How do you hold on to a surface that is oily and polar at once? Our site, on the antitoxin YwqK from Bacillales, consists mostly of strands and loops, with aromatic rings lying among glutamates, amides and exposed backbone. A binder has to cover the rings without stranding the polar groups beside them. Everything we say about structure and binding here comes from computed predictions, not from measurements.

Here is the target: MLGSNYQKSILTIDEVFLTGIEFTDDVCFSGESGQEVYDKPIEEGGKPITGLVYERYRNGNLAYYSYYKNGIAEGDYVNFFENGKVESFREMCRGVLFGQSLSWFDNGILKSMASYKYGFKIIYREWNIGGELVNEMLEPNDFEKSMIEKYDKWNMQTEN

And here is our starting minibinder, 64 residues long: MRISRYEIRSFAREILRQIKRENLSEEEILEFIVKYAYSMLRQGFDPEDIREIIEMVLEALEEE

Backbone model:
């Protein structure tokens, strides 16, 4: 189910331009951590961005767009090839990978599919250009499992 | 996820700015860079992009 709905979530260039902020001049990484997206450096009175941030290749095609909430990745993060085709689609929550992650070859053939929780990979599959499965991970390793359990427990305590 | 040249430069500038602002020692610079890079990895950034950012920072530090 998750992999089948990504196409409806991907914005066109016109939709991106309608509301997005281009990452070119003053837009930067800043803030306490130094990894939050700001409209200019925090020391110069900058504020964290809430909304869509994007860039274009020199040919005018989208290079990527990403959603932010108070400077932290929240929502879809989409990369494109120079030819305009989607290179990857990733779901972000509170700054980390959480949910579906997909990637494609530049001819549109599926290259990889993954599910993440708290930035840790849960399931991963990768295919070559001929469609043959060449890599897979059916479950997290022990360290990843313990970290996922830790974050799940923390969220249950703080969400109640 | 892959990031642009503008983003790579912006990360590198921010790392350099924090190193200089805090007047970090060589040992503190190493610790800061490792923590910063690990945080980026957790956010899903491509290790190759992270390496390029760090290479820019290290090159800039050597020019001093």
């Amino acid at each position: 189910m998750l992999g089948s709905n990504y196409q409806k979530s991907i914005l066109t260039i016109d939709e991106v331009f309608l509301t997005g902020i281009e990452f070119t001049d003053d837009v930067c990484f800043s803030g306490e951590s130094g990894q939050e997206v700001y409209d200019k450096p925090i020391e110069e009175g900058g504020k964290p961005i809430t909304g869509l941030v994007y860039e274009r290749y020199r040919n005018g095609n989208l290079a990527y767009y990403s959603y932010y909430k108070n400077g932290i990745a929240e929502g879809d993060y989409v990369n494109f090839f120079e030819n305009g085709k989607v290179e990857s689609f990733r779901e972000m929550c509170r700054g980390v990978l959480f949910g579906q992650s997909l990637s494609w070859f530049d001819n549109g053939i599926l290259k990889s599919m993954a599910s993440y929780k708290y930035g840790f990979k849960i399931i991963y599959r990768e295919w070559n250009i001929g469609g043959e499965l060449v890599n897979e991970m059916l479950e997290p390793n022990d360290f990843e499992k313990s970290m996922i359990e830790k974050y799940d427990k923390w969220n249950m305590q703080t969400e109640n | 996820m892959r990031i642009s040249r503008y983003e790579i430069r912006s990360f590198a500038r921010e790392i350099l700015r924090q190193i200089k602002r805090e007047n970090l020692s060589e040992e503190e610079i190493l610790e800061f860079i490792v923590k910063y890079a690990y945080s980026m990895l957790r956010q899903g950034f491509d290790p190759e992009d992270i390496r390029e950012i760090i290479e820019m920072v290290l090159e800039a530090l050597e020019e001093e």

It faces the target with its N-terminal loop and two helices. At each step a script makes swaps in the working design, the best one so far, and we compare the result with it.

## Step 1: Met40 and Gln43

With p.Met40Gln + p.Gln43Ser, predicted affinity decreases. In the binder's second helix, Met40 only grazes target Gln35, while Gln43 hydrogen-bonds to it and rests against target Gly95. Serine may be too short to do that, but the variant has no reliable placement, and we can't separate the swaps.

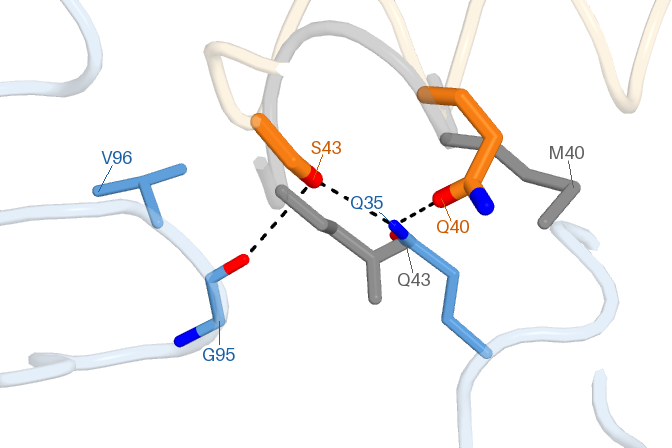
The swaps p.Met40Gln + p.Gln43Ser near target Gln35, Gly95 and Val96, with old side chains gray, new ones orange and target residues blue. These views use one predicted model apiece and draw its polar contacts as dashes; the description keeps to bonds found in a majority of the models.

## Step 2: Met1 and Met40

Predicted affinity decreases sharply with p.Met1Asp + p.Met40Asn. The binder's Met1 lies against target Tyr77, Arg90 and Met92, a patch that plausibly suits a flexible, greasy chain better than a short acid. The new complex is too uncertain to check, and Asn40 may share the blame.

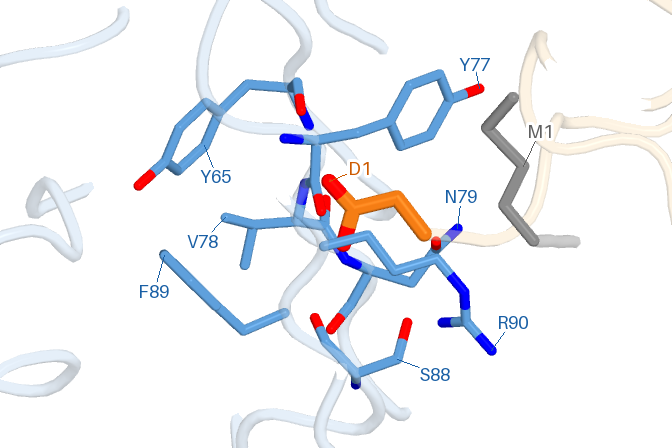
The swap p.Met1Asp, overlaid on the earlier pose, near target Tyr77, Asn79 and Arg90.

## Step 3: Arg2 and Gln18

After p.Arg2Tyr + p.Gln18Tyr, predicted affinity is about the same. The binder's Arg2 makes a salt bridge to target Glu87 and hydrogen bonds to Tyr57, Asn79 and Phe80. Tyrosine instead packs against target Glu55, Tyr57, Ala63 and Tyr64, perhaps a fair trade. Binder position 18 goes from faint contact to nothing lasting. We keep the starting design.

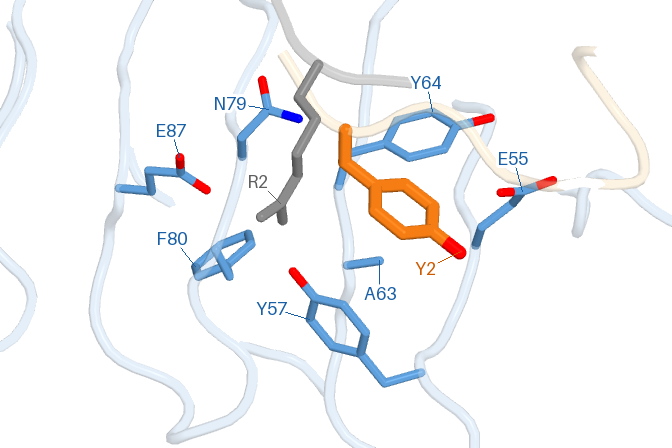
The swap p.Arg2Tyr among target Glu55, Tyr57, Tyr64 and Glu87.

## Step 4: Met1 and Tyr36

The pair p.Met1Phe + p.Tyr36Leu brings a large decrease in predicted affinity. Tyr36, in the binder's second helix, covers target Gly34 and Gln35 and hydrogen-bonds to both. Leucine has neither its ring nor its hydroxyl, but with Met1 also changed and no dependable pose, the cause stays open.

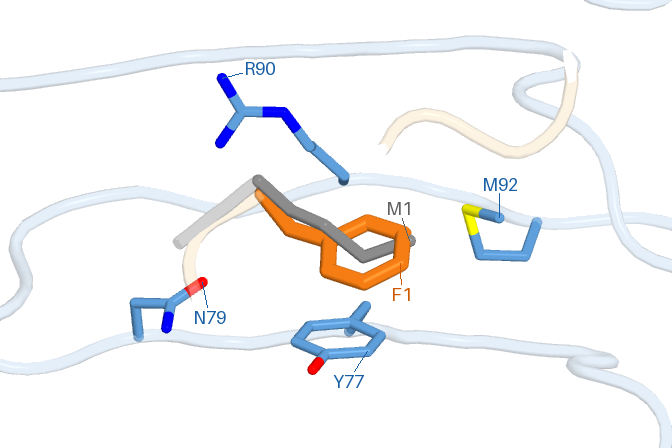
The swap p.Met1Phe, overlaid on the earlier pose, near target Tyr77, Arg90 and Met92.

## Step 5: Tyr36

Now p.Tyr36Val alone, and predicted affinity decreases steeply. The binder no longer settles convincingly, and this time one swap is responsible. Glycine leaves backbone exposed, so a flat ring with a hydrogen-bonding tip probably fits target Gly34 in a way that stubby valine cannot.

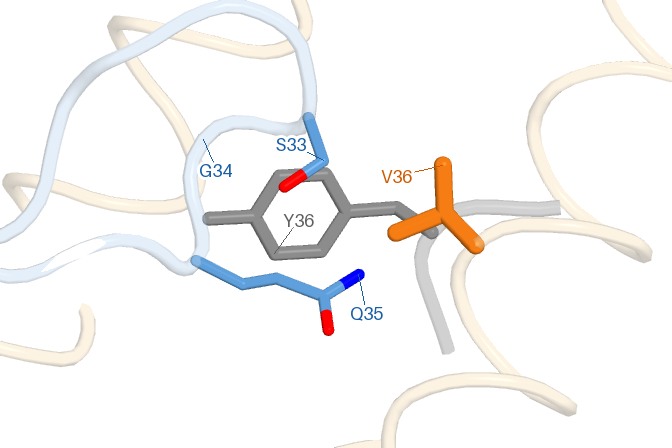
The swap p.Tyr36Val beside target Ser33, Gly34 and Gln35.

## Step 6: Arg42

With p.Arg42Glu, predicted affinity decreases greatly. From the binder's second helix, Arg42 lies against target Phe120 and hydrogen-bonds to Tyr151 and the backbone of Tyr118. We have no trustworthy new pose, but glutamate is shorter, oppositely charged and unable to donate a hydrogen bond to a backbone carbonyl.

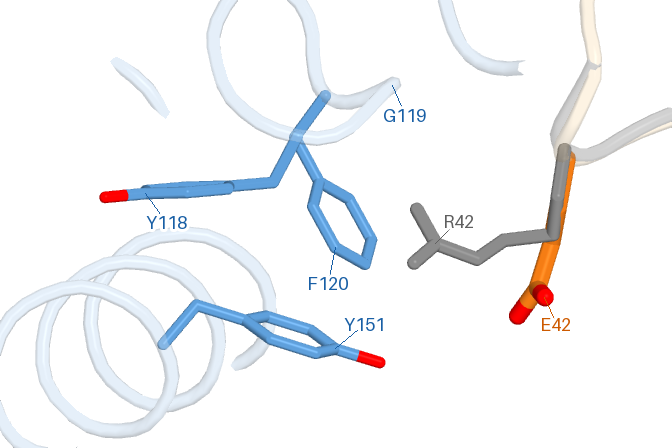
The swap p.Arg42Glu, overlaid on the earlier pose, near target Tyr118, Phe120 and Tyr151.

## Step 7: Phe11 and Arg21

Predicted affinity decreases with p.Phe11Lys + p.Arg21Met. In the binder's first helix, Phe11 packs against target Phe29 and Gln35, and Arg21 pairs with target Glu43. A ring and a salt bridge go together, leaving the binder's position uncertain, so either loss could matter.

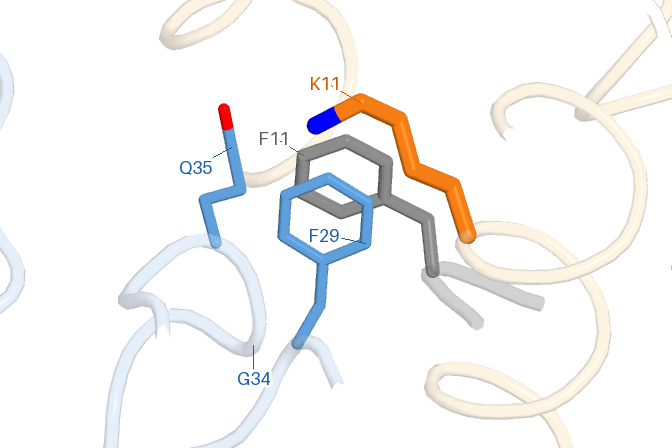
The swap p.Phe11Lys near target Phe29, Gly34 and Gln35.

## Step 8: Met1 and Ser4

For p.Met1Gly + p.Ser4Ala, the decrease in predicted affinity is large. Glycine has no side chain to lay on target Tyr77, Arg90 and Met92, and alanine lacks the hydroxyl that binder Ser4 offers target Glu55. No credible complex emerges to tell us which counts.

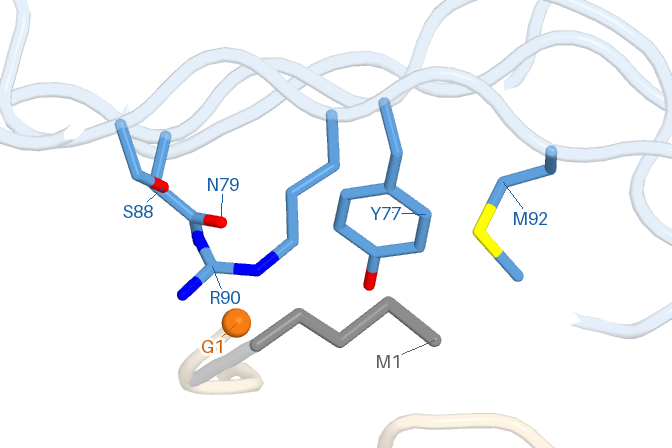
The swap p.Met1Gly, overlaid on the earlier pose, near target Tyr77, Arg90 and Met92.

## Step 9: Arg42

Under p.Arg42Gly, predicted affinity decreases. The binder again lacks a reliable placement, although no negative charge has been added. That suggests arginine itself contributes, through its reach to target Tyr118 and Phe120, though glycine may also loosen the helix.

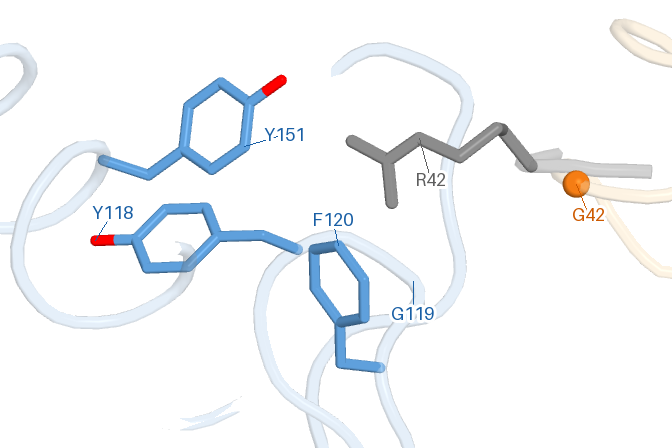
The swap p.Arg42Gly near target Tyr118, Phe120 and Tyr151.

## Step 10: Met1 and Tyr36

Combining p.Met1Trp + p.Tyr36Asn decreases predicted affinity severely. There is no firm pose to inspect. Asparagine can hydrogen-bond but has no ring to cover target Gly34, and tryptophan may fit the methionine's patch poorly. We are still on the starting design.

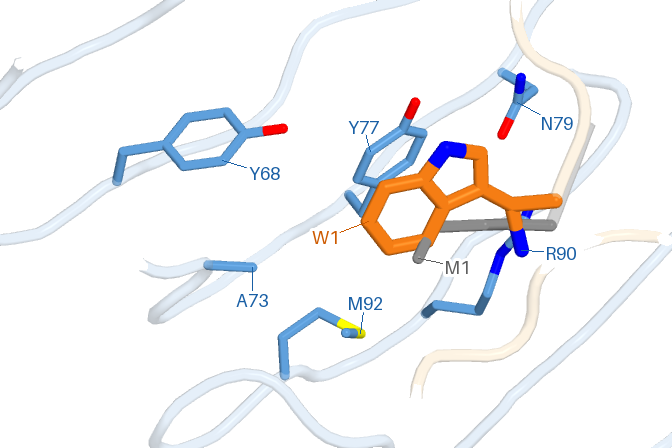
The swap p.Met1Trp near target Tyr77, Arg90 and Met92.

## Step 11: Ala12

With p.Ala12Val, predicted affinity increases. Neither residue, here in the binder's first helix, keeps contact with the target, so the effect is presumably indirect, perhaps through the binder's own packing. Binder Arg42 gains packing on target Val96 and a backbone hydrogen bond to Leu97, but it does so in step 3 too, without benefit. This becomes the working design.

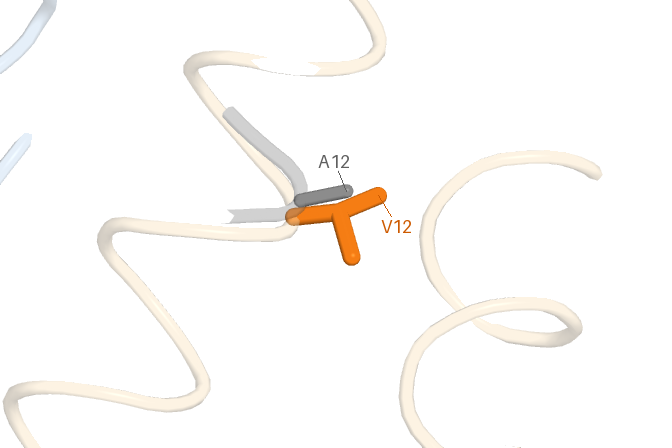
The swap p.Ala12Val, with no target residue close enough to be drawn.

## Step 12: Glu14 and Gln43

Next comes p.Glu14Gln + p.Gln43Met, and predicted affinity decreases. Binder Gln14 removes a like charge near target Glu43, yet keeps only Phe29 of its packing partners, losing Ser30 and Gly34. Binder Met43 cannot make the hydrogen bond to target Gln35, and Arg21's salt bridge disappears too. These losses seem to outweigh any charge relief, so we drop both swaps.

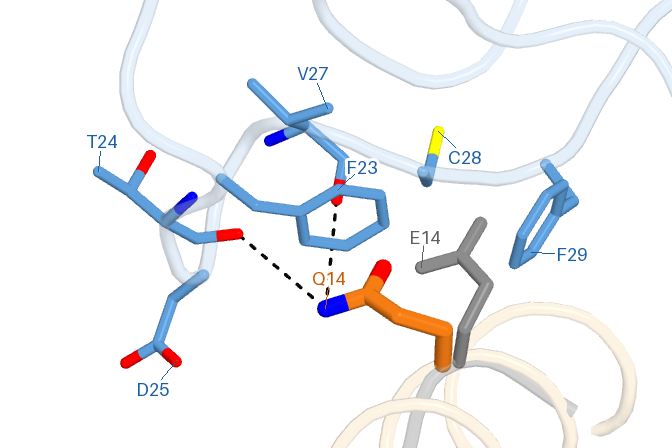
The swap p.Glu14Gln near target Phe23, Cys28 and Phe29, with the old binder overlaid on the new pose.

## Step 13: Tyr6 and Ile33

Predicted affinity increases with p.Tyr6Lys + p.Ile33Leu. Binder Lys6 gives up target Thr24 but still packs against Phe23 and Glu55, and its positive charge may suit that acid, though no salt bridge appears. Binder Leu33, like the isoleucine, stays off the target, while Met1 and Arg42 pick up target Met92 and Phe120, respectively. Either swap could be responsible, and both carry forward.

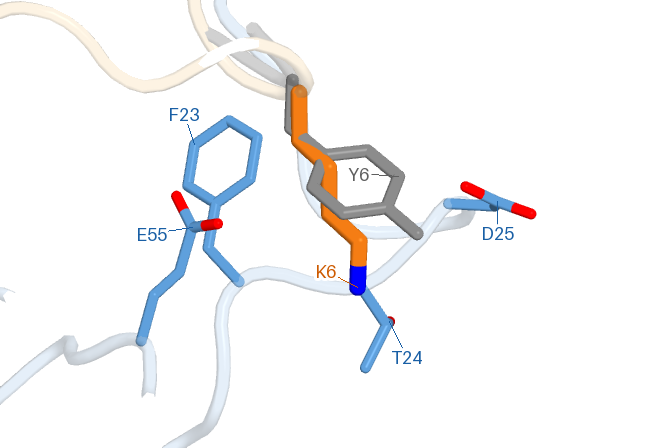
The swap p.Tyr6Lys near target Phe23, Thr24 and Glu55.

## Step 14: Glu7 and Phe32

The swaps p.Glu7Ala + p.Phe32Tyr leave predicted affinity roughly level. Glu7, in the binder's first helix, packs against target Phe23, Phe29 and Tyr64 and hydrogen-bonds to Tyr64 and Tyr77, but sits near the like-charged Glu55. Alanine retains only Phe29. Binder position 32 makes no lasting target contact either way, and we adopt neither swap.

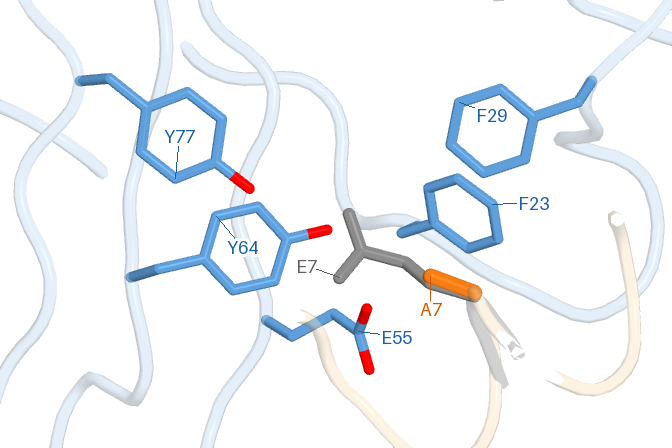
The swap p.Glu7Ala among target Phe23, Phe29, Glu55, Tyr64 and Tyr77.

## Step 15: Glu7

Take p.Glu7Ala by itself, and predicted affinity is essentially unchanged. Alanine again touches only target Phe29, so Tyr32 is apparently not masking a loss in step 14. Perhaps escaping repulsion from target Glu55 repays the missing hydrogen bonds. The working design keeps Glu7.

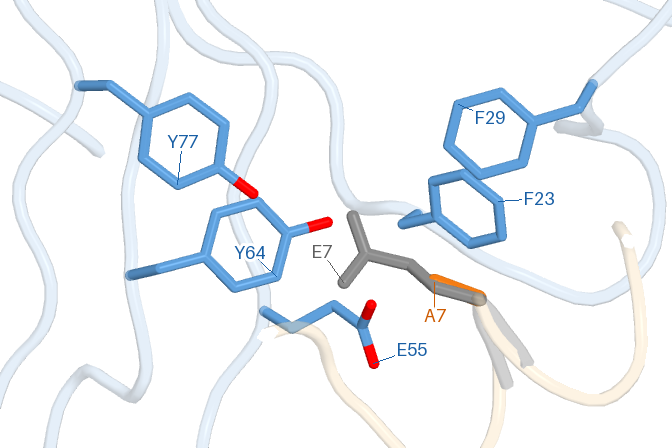
The swap p.Glu7Ala near target Phe29, Glu55 and Tyr64.

## Step 16: Arg21 and Tyr36

With p.Arg21Glu + p.Tyr36Val, we see a large decrease in predicted affinity. Binder Glu21 forfeits the salt bridge to target Glu43, while Val36 loses the hydrogen bonds and merely brushes target Gln35. Given step 5, valine could account for this alone, so the charge reversal's cost is unclear.

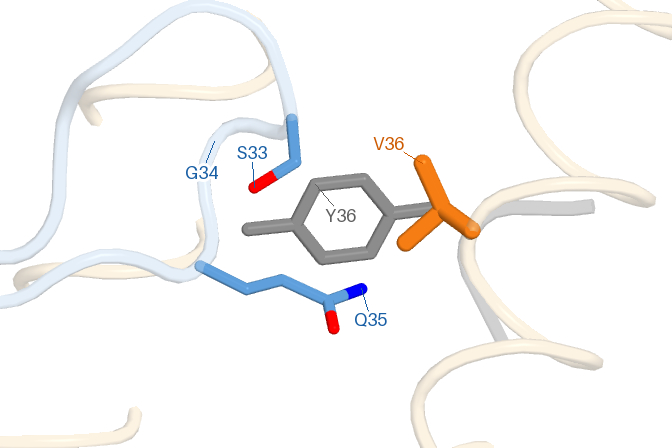
The swap p.Tyr36Val next to target Ser33, Gly34 and Gln35.

## Step 17: Arg5 and Phe11

Predicted affinity holds about steady after p.Arg5Pro + p.Phe11Lys. Binder position 5 has no lasting target contact before or after. Binder Lys11 still packs against target Phe29 and now hydrogen-bonds to Gln35, so the ring seems replaceable. That casts suspicion on p.Arg21Met in step 7, although the background differs. The working design stands.

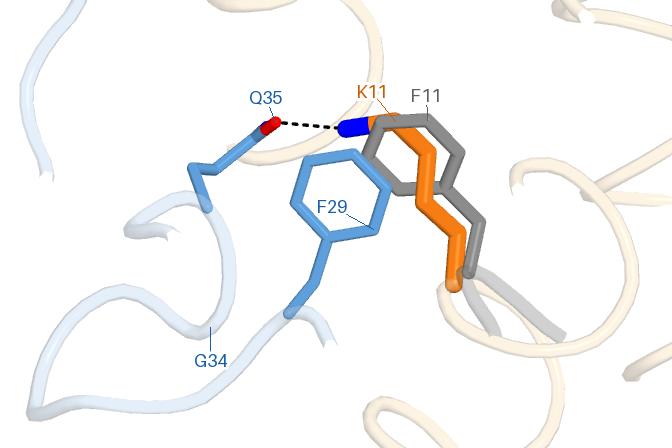
The swap p.Phe11Lys beside target Phe29, Gly34 and Gln35.

## Step 18: Glu7 and Tyr36

Together, p.Glu7Ala + p.Tyr36Val decrease predicted affinity sharply. Binder Ala7 keeps only target Phe29, and Val36 hardly reaches target Gln35. Since alanine alone is neutral on this same design, losing the tyrosine is the likely cause.

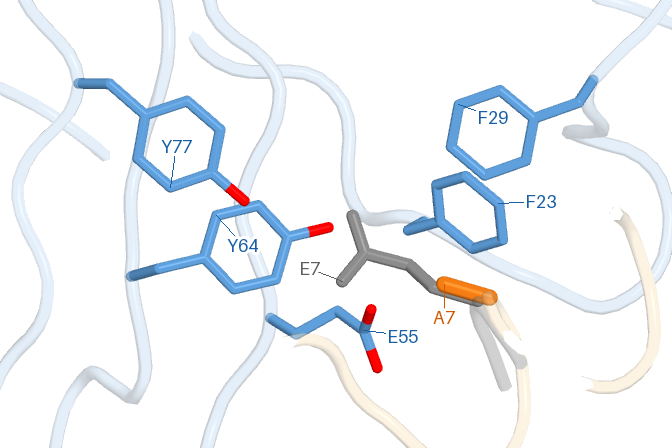
The swap p.Glu7Ala near target Phe23, Phe29 and Tyr64.

## Step 19: Ser4 and Phe32

With p.Ser4Ala + p.Phe32Tyr, predicted affinity increases. Binder Ala4 trades serine's hydrogen bond to target Glu55 for packing against Glu55 and Tyr64, and the backbone of binder Arg5 and Lys6 now hydrogen-bonds to that glutamate. This may cap the start of the helix, though Arg42 lets go of target Val96 and Leu97. Binder Tyr32 stays off the target, but neither swap is tested alone. We keep both.

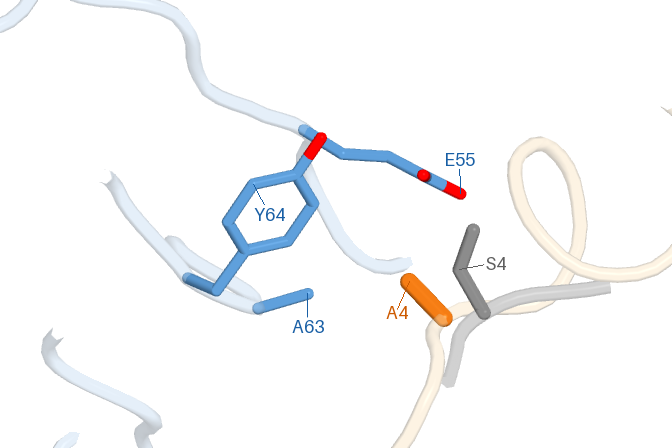
The swap p.Ser4Ala near target Glu55, Ala63 and Tyr64.

## What this target wants

Our best design carries p.Ser4Ala + p.Tyr6Lys + p.Ala12Val + p.Phe32Tyr + p.Ile33Leu. Its predicted affinity increases greatly over the start, and its interface is modelled with confidence.

Here is its sequence: MRIARKEIRSFVREILRQIKRENLSEEEILEYLVKYAYSMLRQGFDPEDIREIIEMVLEALEEE

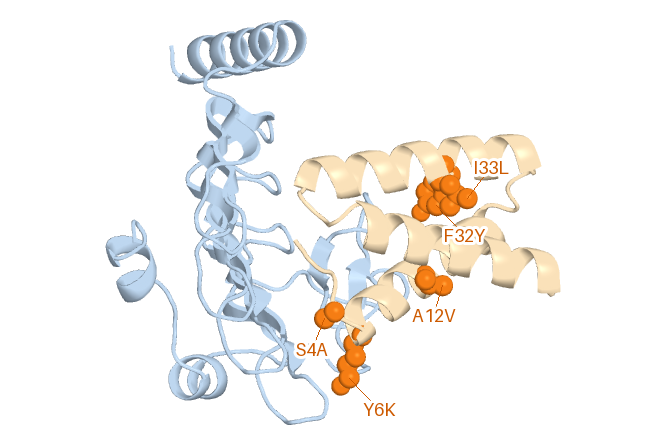
The final complex, with the target pale blue, the binder pale orange and side chains that differ from the start as orange spheres.

The predictions most clearly favor two residues on the binder's second helix: Tyr36, with its ring and hydroxyl at target Gly34 and Gln35, and Arg42, reaching target Tyr118 and Phe120. They argue against small side chains at either position and against an acid at 42.

More tentatively, because the evidence comes from paired swaps, they favor flexible Met1, Arg21 opposite target Glu43, and Gln43 hydrogen-bonding to target Gln35. Around target Glu55 they lean toward a small Ala4, a positive Lys6 and available backbone donors. Binder positions 2, 7 and 11 touch the target but appear to accept other chemistry, so a well-connected residue need not be essential.

Finally, the predictions favor attention to residues off the interface: Val12 helps on its own, and Tyr32 and Leu33 accompany the other gains.